# Antibody Fv design against Eubacterium HPr

The target is the phosphocarrier protein HPr from Eubacterium: MKSFKHNIKDELGLHARPASVLATEAKKYSSKITVTANDKTVDGASMIGLMTMALKHGQEITINIEGDDEDNAYAGLQALCQESV

Starting Fv, with each chain numbered sequentially: VH: EVQLQESGPSLVKPSQTLSLTCSVTGDSITRYYWSWIRKFPGNKLEYMGYIFSNESTTYHPSLKSRISITRDTSKNQYYLQLNSVTTEDTATYYCARYSYYYWGQGTSVTVSS VL: DIVLTQSPATLSVTPGDSVSLSCRASQSILDDLHWYQQKSHESPRLLIKYASKLLSGIPSRFSGSGSGTDFTLSINSVETEDFGMYFCQQEALEPYTFGGGTKLEIK

Modelled complex:
């Protein structure tokens, strides 16, 4: 299992655009990817699930990654979050 | 290669607890998500729940009061317990590694007097 | 819960025919729809993830399309090994749910 923390940089929080970007990246991998915040965990590959979290600018999220390609997913998701989330 | 095998009773009486074991070879159950899925007569599939590598669990809301999924890492096994069964729990039970590339063969369970 | 309605319930065809199987969701699930095959006395087998992503090792005669609420699994030139049950599954929102299945059988 690989895991990292990220603080949401988007001034509007995890709205449709960054949620779509994150979910699209997560779908590239065979690993299971989840996002945890405020004691809630949702599938990172589900844009609908991500938006239900209603996360705001500056909130910390934990990205959990587990699967056969978890090293690639970790690198890709970490870079994506720094650029676009 | 990863292999999963269900074991447990094929007949359980109403009101009893159904207990099933999934034995895993070819990988460690301390990794991935490990699921229970059942298939009712008439070919309806139901996702029952899963256990994550940190032992956190997620259950189908209709089962939440009577389901438990646990594991024993020393045996590389994970378990389903379903309390207070009724004839409506008659099904074939599958264990599966989440992402669903690997499934057990399934075990048929009948709940009957 | 998100309800998936598969149609037809049974589809009778001759090997070599091309077929389409429908799955409709009770609300938009974007592309979070997966397709499984289950032959008699076997476990389910994942064919397609995310509406259209064909898994490695699955024959190219299988394809998937759709988004939102309407999804299609297509089999070009059905082979005798393709007969069995086909299920769609959504993973957009918990609880994850399956469709009722379509039985593909020999005419």
């Amino acid at each position: 299992m690989k895991s990292f923390k990220h603080n949401i940089k988007d001034e509007l929080g995890l709205h449709a655009r960054p949620a779509s970007v994150l979910a699209t990246e997560a779908k590239k991998y065979s690993s299971k990817i989840t996002v945890t915040a405020n004691d809630k965990t949702v599938d990172g590959a589900s844009m609908i699930g991500l938006m239900t979290m209603a996360l705001k600018h500056g909130q910390e999220i934990t990205i959990n990654i587990e699967g056969d390609d978890e090293d690639n997913a970790y690198a890709g998701l970490q870079a994506l979050c720094q650029e676009s989330v | 290669e990863v292999q999963l095998q269900e074991s447990g009773p094929s007949l359980v009486k109403p009101s009893q607890t159904l207990s099933l074991t999934c034995s895993v070879t070819g990988d460690s159950i301390t990794r991935y998500y490990w699921s229970w899925i059942r298939k009712f007569p008439g070919n309806k599939l139901e996702y029952m729940g899963y256990i994550f590598s940190n032992e956190s669990t997620t259950y189908h809301p209709s089962l939440k009061s009577r389901i438990s999924i646990t594991r024993d890492t020393s045996k590389n096994q994970y378990y389903l317990q379903l309390n207070s069964v009724t004839t409506e729990d008659t099904a074939t039970y599958y264990c599966a590694r989440y992402s669903y590339y690997y499934w057990g063969q399934g075990t048929s369970v009948t709940v009957s007097s | 819960d998100i309800v998936l309605t598969q149609s037809p319930a049974t589809l009778s065809v001759t090997p070599g025919d091309s077929v389409s199987l429908s799955c409709r969701a009770s609300q938009s699930i974007l592309d979070d729809l997966h397709w499984y095959q289950q032959k008699s006395h076997e476990s389910p087998r994942l064919l397609i993830k995310y509406a259209s992503k064909l898994l490695s090792g699955i024959p190219s005669r299988f394809s998937g399309s759709g988004s939102g609420t309407d999804f299609t699994l297509s089999i070009n030139s059905v082979e005798t090994e393709d007969f069995g049950m086909y299920f769609c599954q959504q993973e957009a929102l918990e609880p994850y749910t399956f469709g009722g299945g379509t039985k593909l059988e020999i005419k």

All structures and binding effects here are model predictions, and experiments might show something different.

## The heavy chain's first and second loops

Heavy E55G underperforms the starting design in silico. Glu55, in CDR-H2, has no lasting contact with HPr, yet with glycine there the model cannot place the antibody with confidence. Glycine may loosen the loop that presents heavy Ser53 to the target's Glu66, but the contacts do not establish a cause.

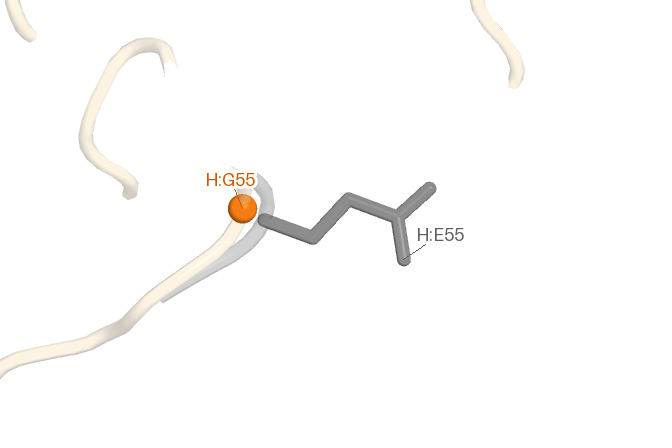
Heavy E55G, with the old side chain in gray and the new one in orange; target residues, blue in these close-ups, are too distant to appear here. Throughout, dashed lines are the polar contacts of just the one model drawn; the discussion ignores those that don't recur across predictions.

With heavy T30N, the variant outperforms the starting design in silico and becomes the working design. This CDR-H1 position only grazes the target's Glu66, whether it holds threonine or asparagine. Both are small and polar, and the contacts leave the gain unexplained.

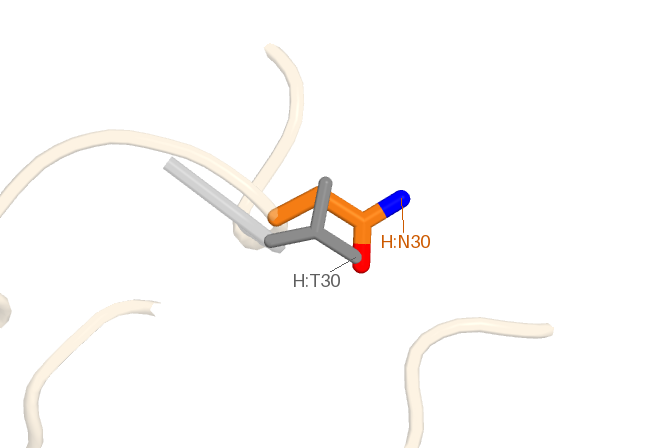
Heavy T30N, with no target residue near enough to draw.

## CDR-L1 and the heavy-chain periphery

Light D32E underperforms the working design in silico by a wide margin. Asp32, in CDR-L1, forms a salt bridge with Lys27 on an HPr helix, and the glutamate variant has no reliable placement. The charge is the same but the side chain is one carbon longer, which suggests that the site needs its carboxylate at aspartate's reach.

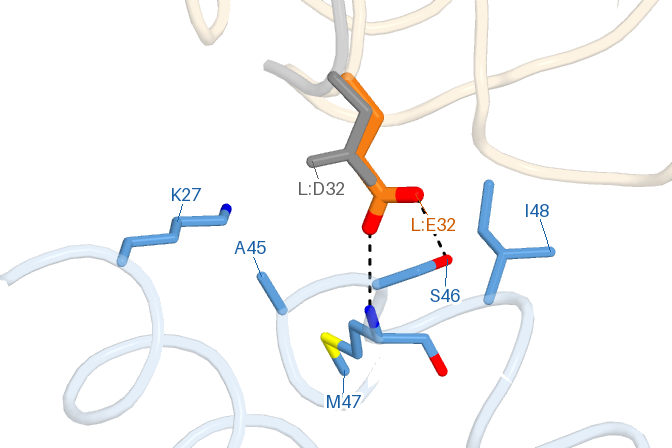
Light D32E beside target Lys27, Ala45, Ser46, Met47 and Ile48.

Heavy S99P heavily underperforms in silico, so the working design stands. Ser99, in CDR-H3, brushes the target's Ser30, and with proline the predicted binding mode becomes uncertain. So light a contact does little to explain the loss. Proline restricts the backbone, which may unsettle the loop in this sequence context.

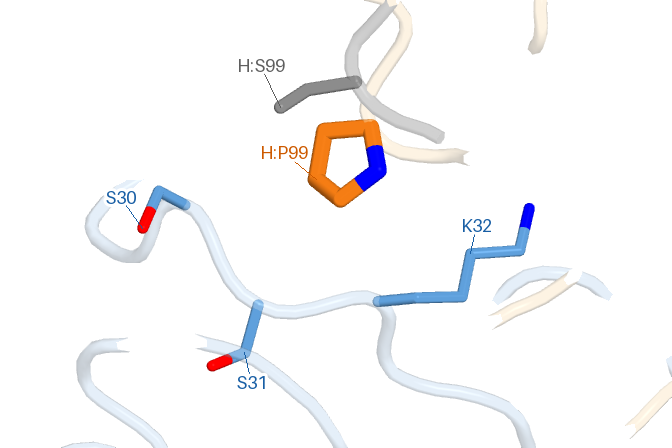
Heavy S99P laid onto the earlier design's pose, near target Ser30, Ser31 and Lys32.

The light I29N variant underperforms in silico, also by a lot. Ile29 of CDR-L1 makes only glancing contact with the target's Ile48, and asparagine leaves the model unsure of the complex. A hydrophobic residue here commonly anchors the loop against the body of its domain, so a polar replacement may disturb the neighbors that grip HPr.

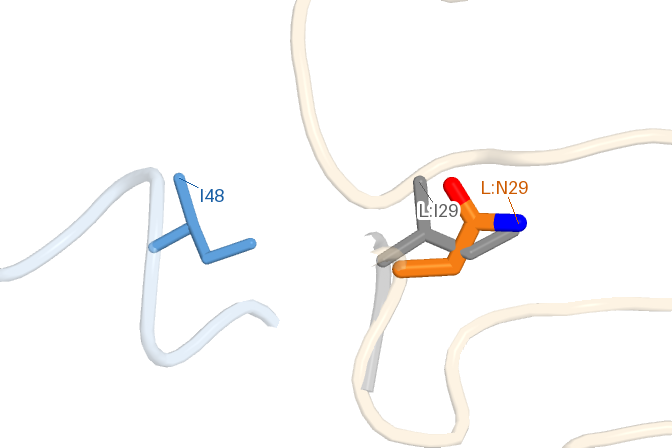
Light I29N next to target Ile48.

Heavy F52S outperforms the working design in silico and is carried forward alongside T30N. Phe52, in CDR-H2, lies against the target's Met1 in the starting complex, but by this stage it has no consistent contact, and serine makes none either. Shedding an idle aromatic ring may help, although no new interaction accounts for the improvement.

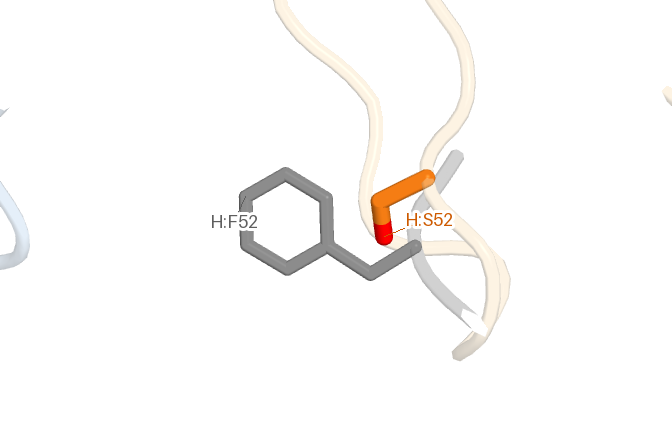
Heavy F52S, with no target residue within drawing range.

In silico, light D32I underperforms the working design severely. Isoleucine cannot reproduce the salt bridge from Asp32 to the target's Lys27, and no dependable binding mode emerges. Together with the glutamate result, this suggests that the position needs both a negative charge and a short side chain.

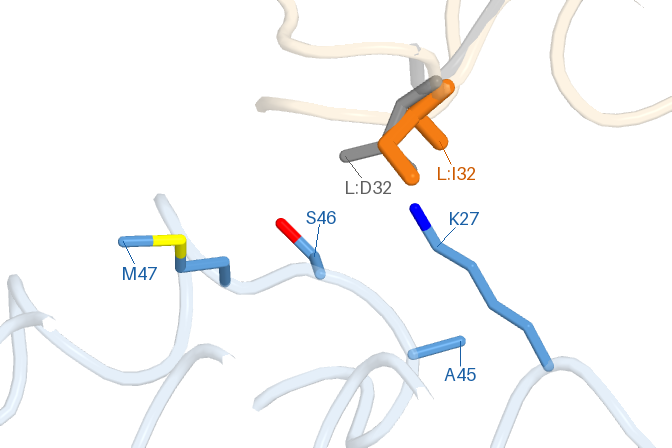
Light D32I overlaid on the earlier design's pose, with target Lys27, Ala45, Ser46 and Met47.

## Contacts across both chains

Heavy N54S + heavy S99P + light L30F + light E94Q outperforms the working design in silico, and all four changes are kept. At light position 30, in CDR-L1, phenylalanine takes over leucine's contact with the target's Met47 and Ile48, offering these helical residues a broader nonpolar face. Light Tyr50 also gains contact with the target's Ala45. Heavy Pro99 skims the target's Ser30, which serine had stopped touching consistently. Heavy position 54 in CDR-H2 and light position 94 in CDR-L3 stay clear of HPr before and after.

This variant alone cannot assign credit to any one change. It does show that S99P, so costly earlier, is tolerated in a background that includes F52S and the three accompanying changes.

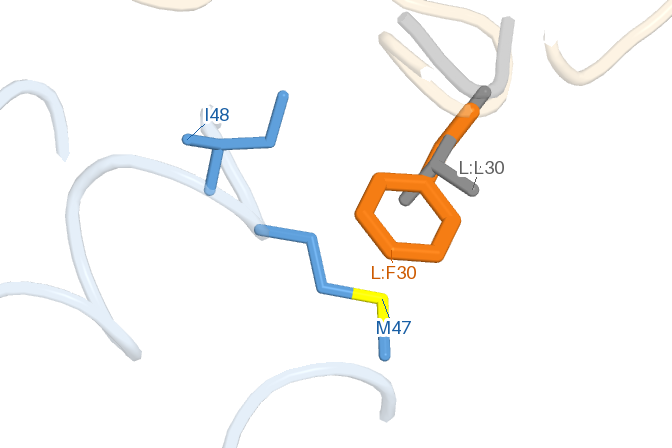
Light L30F against target Met47 and Ile48.

The combination heavy Y33F + light D31P + light Y50W + light E91Q greatly underperforms in silico. Beforehand, heavy Tyr33 rests on the target's Lys32, light Asp31 pairs with Lys27, and light Tyr50 of CDR-L2 covers Lys27 and Ala45. Light Glu91 sits near the like-charged Asp43 of HPr. Afterward, the model finds no convincing arrangement. Removing a salt bridge while enlarging the ring beside Lys27 is a plausible cause, but the changes cannot be separated, and any benefit from neutralizing Glu91 is hidden.

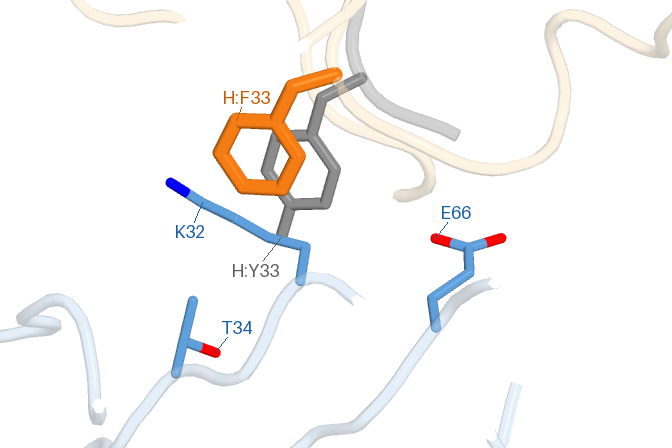
Heavy Y33F laid onto the earlier design's pose, with target Lys32, Thr34 and Glu66.

Heavy S53D underperforms sharply in silico. The hydroxyl of Ser53, in CDR-H2, hydrogen-bonds to Glu66 on an HPr strand, whereas the aspartate variant cannot be positioned with confidence. The likely reason is that a hydrogen-bond donor gives way to a negative charge facing another carboxylate.

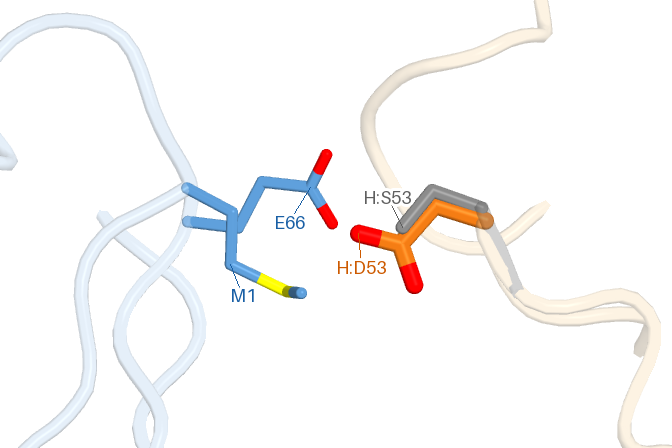
Heavy S53D superimposed on the earlier design's pose, near target Met1 and Glu66.

## CDR-H3 and the Met47–Ile48 patch

With heavy P99H, the variant underperforms the working design in silico by a large amount. Histidine grazes the target's Ser30 just as proline does. Elsewhere, heavy Arg31 and Arg97 gain salt bridges to the target's Glu70 and Asp68, respectively, while light Leu93 loses its hold on Ile48. The added charge pairs may not compensate for the lost hydrophobic contact.

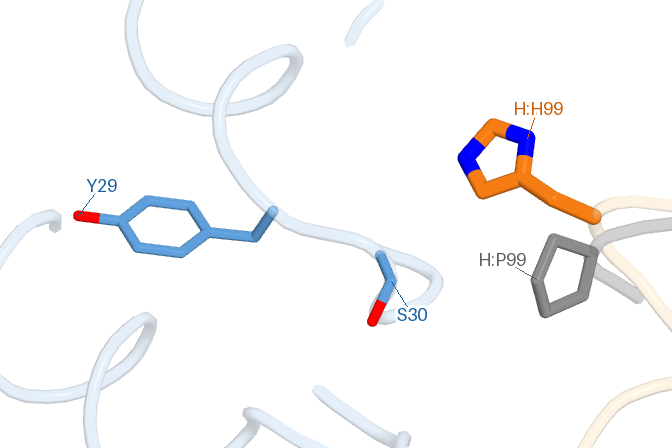
Heavy P99H beside target Tyr29 and Ser30.

Light F30L, a return to the starting residue, strongly underperforms in silico. Leucine touches the same target residues as phenylalanine, Met47 and Ile48, so the difference probably lies in how fully the side chain covers them. Because this change is made alone, it shows that Phe30 matters in the working design and probably contributed to the earlier combined gain.

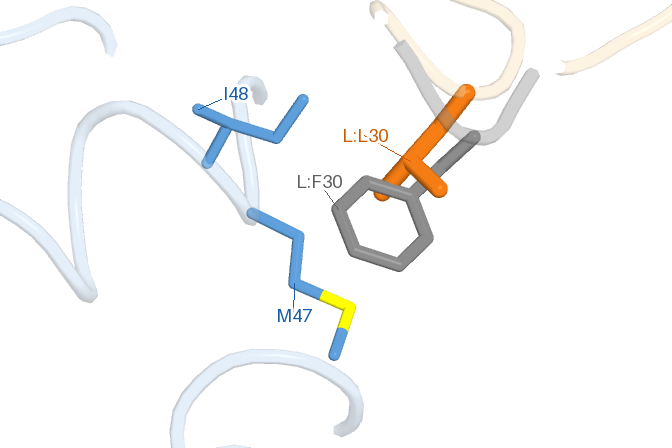
Light F30L against target Met47 and Ile48.

## The heavy-chain tyrosines and light-chain loops

Heavy Y32W + heavy Y33D + heavy Y98Q + light A92S underperforms by a wide margin in silico. In the working design, heavy Tyr32 of CDR-H1 hydrogen-bonds to the target's Glu66 through the backbone, lies along Gly67 and Asp68, and hydrogen-bonds to Asp68 too. Heavy Tyr33 and Tyr98 both press against the target's Lys32, and light Ala92 of CDR-L3 makes a backbone hydrogen bond with Ser46.

The variant yields no trustworthy complex. Aspartate could in principle pair with Lys32, but it and glutamine give up the rings that can cradle lysine's long aliphatic stem. That may contribute, though no single change can be blamed.

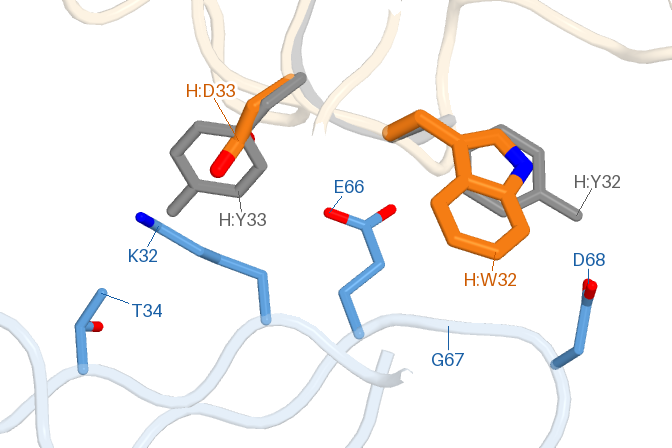
Heavy Y32W and Y33D laid onto the earlier design's pose, with target Lys32, Thr34, Glu66, Gly67 and Asp68.

In silico, heavy R31G + light S28F + light I29V + light F30Y falls far short, underperforming the working design. The antibody shifts on HPr. Heavy position 31 trades a faint contact with the target's Glu66 for one with Asp39. Light Ser28 had brushed Ile48, Ile29 had lain against it, and Phe30 had covered both Met47 and Ile48, but none of their replacements keeps a stable contact. Light Leu93 also leaves Ile48, while light Lys53 gains a hydrogen bond to the backbone of the target's Lys27. Losing the hydrophobic patch probably explains the drop, although the responsible change is unknown.

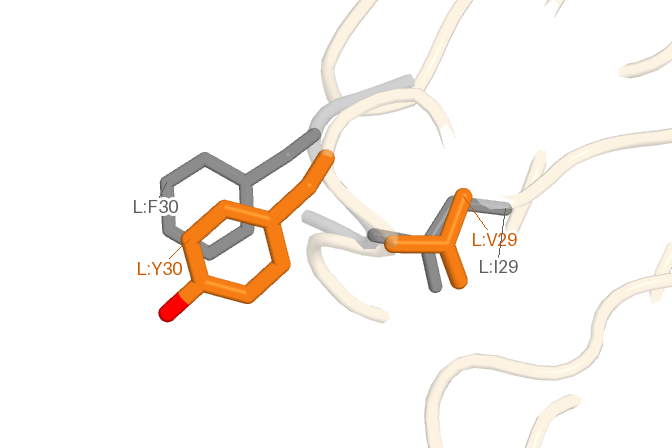
Light F30Y and I29V, with the old binder laid onto the new pose and no target residue close enough to draw.

Heavy Y32A underperforms in silico, and the working design is retained. Alanine only just reaches the target's Glu66, giving up tyrosine's hydrogen bonds and its contact with the Gly67–Asp68 loop. Heavy Tyr33 moves against Glu66 and heavy Arg97 forms a salt bridge with Asp68, which may cushion the loss.

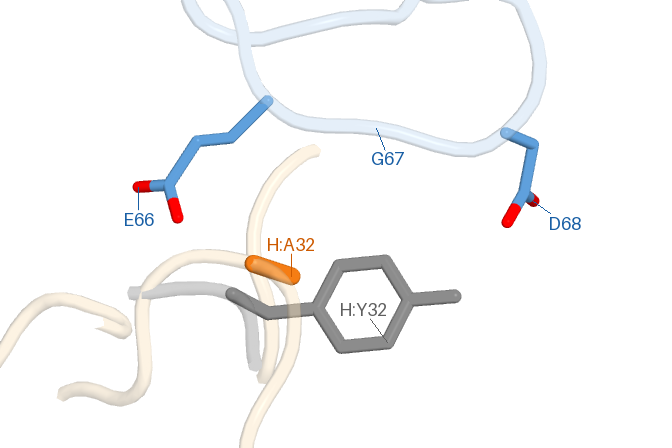
Heavy Y32A near target Glu66, Gly67 and Asp68.

## The resulting interface

The best design overall carries heavy T30N + F52S + N54S + S99P and light L30F + E94Q. It far outperforms the starting design in silico, and its interface is predicted with confidence.

Final sequence: VH: EVQLQESGPSLVKPSQTLSLTCSVTGDSINRYYWSWIRKFPGNKLEYMGYISSSESTTYHPSLKSRISITRDTSKNQYYLQLNSVTTEDTATYYCARYPYYYWGQGTSVTVSS VL: DIVLTQSPATLSVTPGDSVSLSCRASQSIFDDLHWYQQKSHESPRLLIKYASKLLSGIPSRFSGSGSGTDFTLSINSVETEDFGMYFCQQEALQPYTFGGGTKLEIK

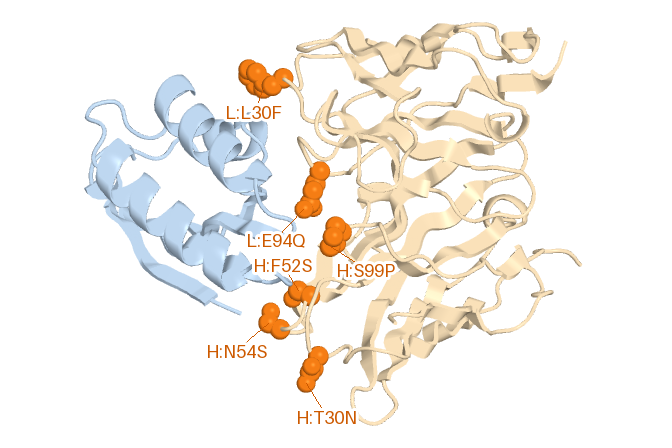
The whole final complex, with the target in pale blue, the binder in pale orange and side chains that differ from the start as orange spheres.

## What HPr wants from a binder

The predictions favor a hydrophobic cover over the target's Met47 and Ile48, supplied by light Ile29, Phe30 and Leu93, with phenylalanine preferred to leucine at position 30. At the target's Lys27 they favor the acidic pair of light Asp31 and Asp32, with light Tyr50 alongside. The evidence is clearest for Asp32, where both a longer acid and a nonpolar residue fare poorly. Light Ala92 adds a backbone hydrogen bond to Ser46, while the value of removing the charge of light Glu91 near Asp43 remains unresolved.

On the heavy chain, the predictions favor tyrosine at position 32 against the target's Glu66–Asp68 stretch and a small neutral donor at position 53. Tyr33 and Tyr98 supply rings against the target's Lys32, though neither is tested alone. Proline suits heavy position 99 only in the later background.

The modelled results argue against an acid facing Glu66, asparagine at light position 29, glycine at heavy position 55, and trading contact with Ile48 for polar interactions elsewhere.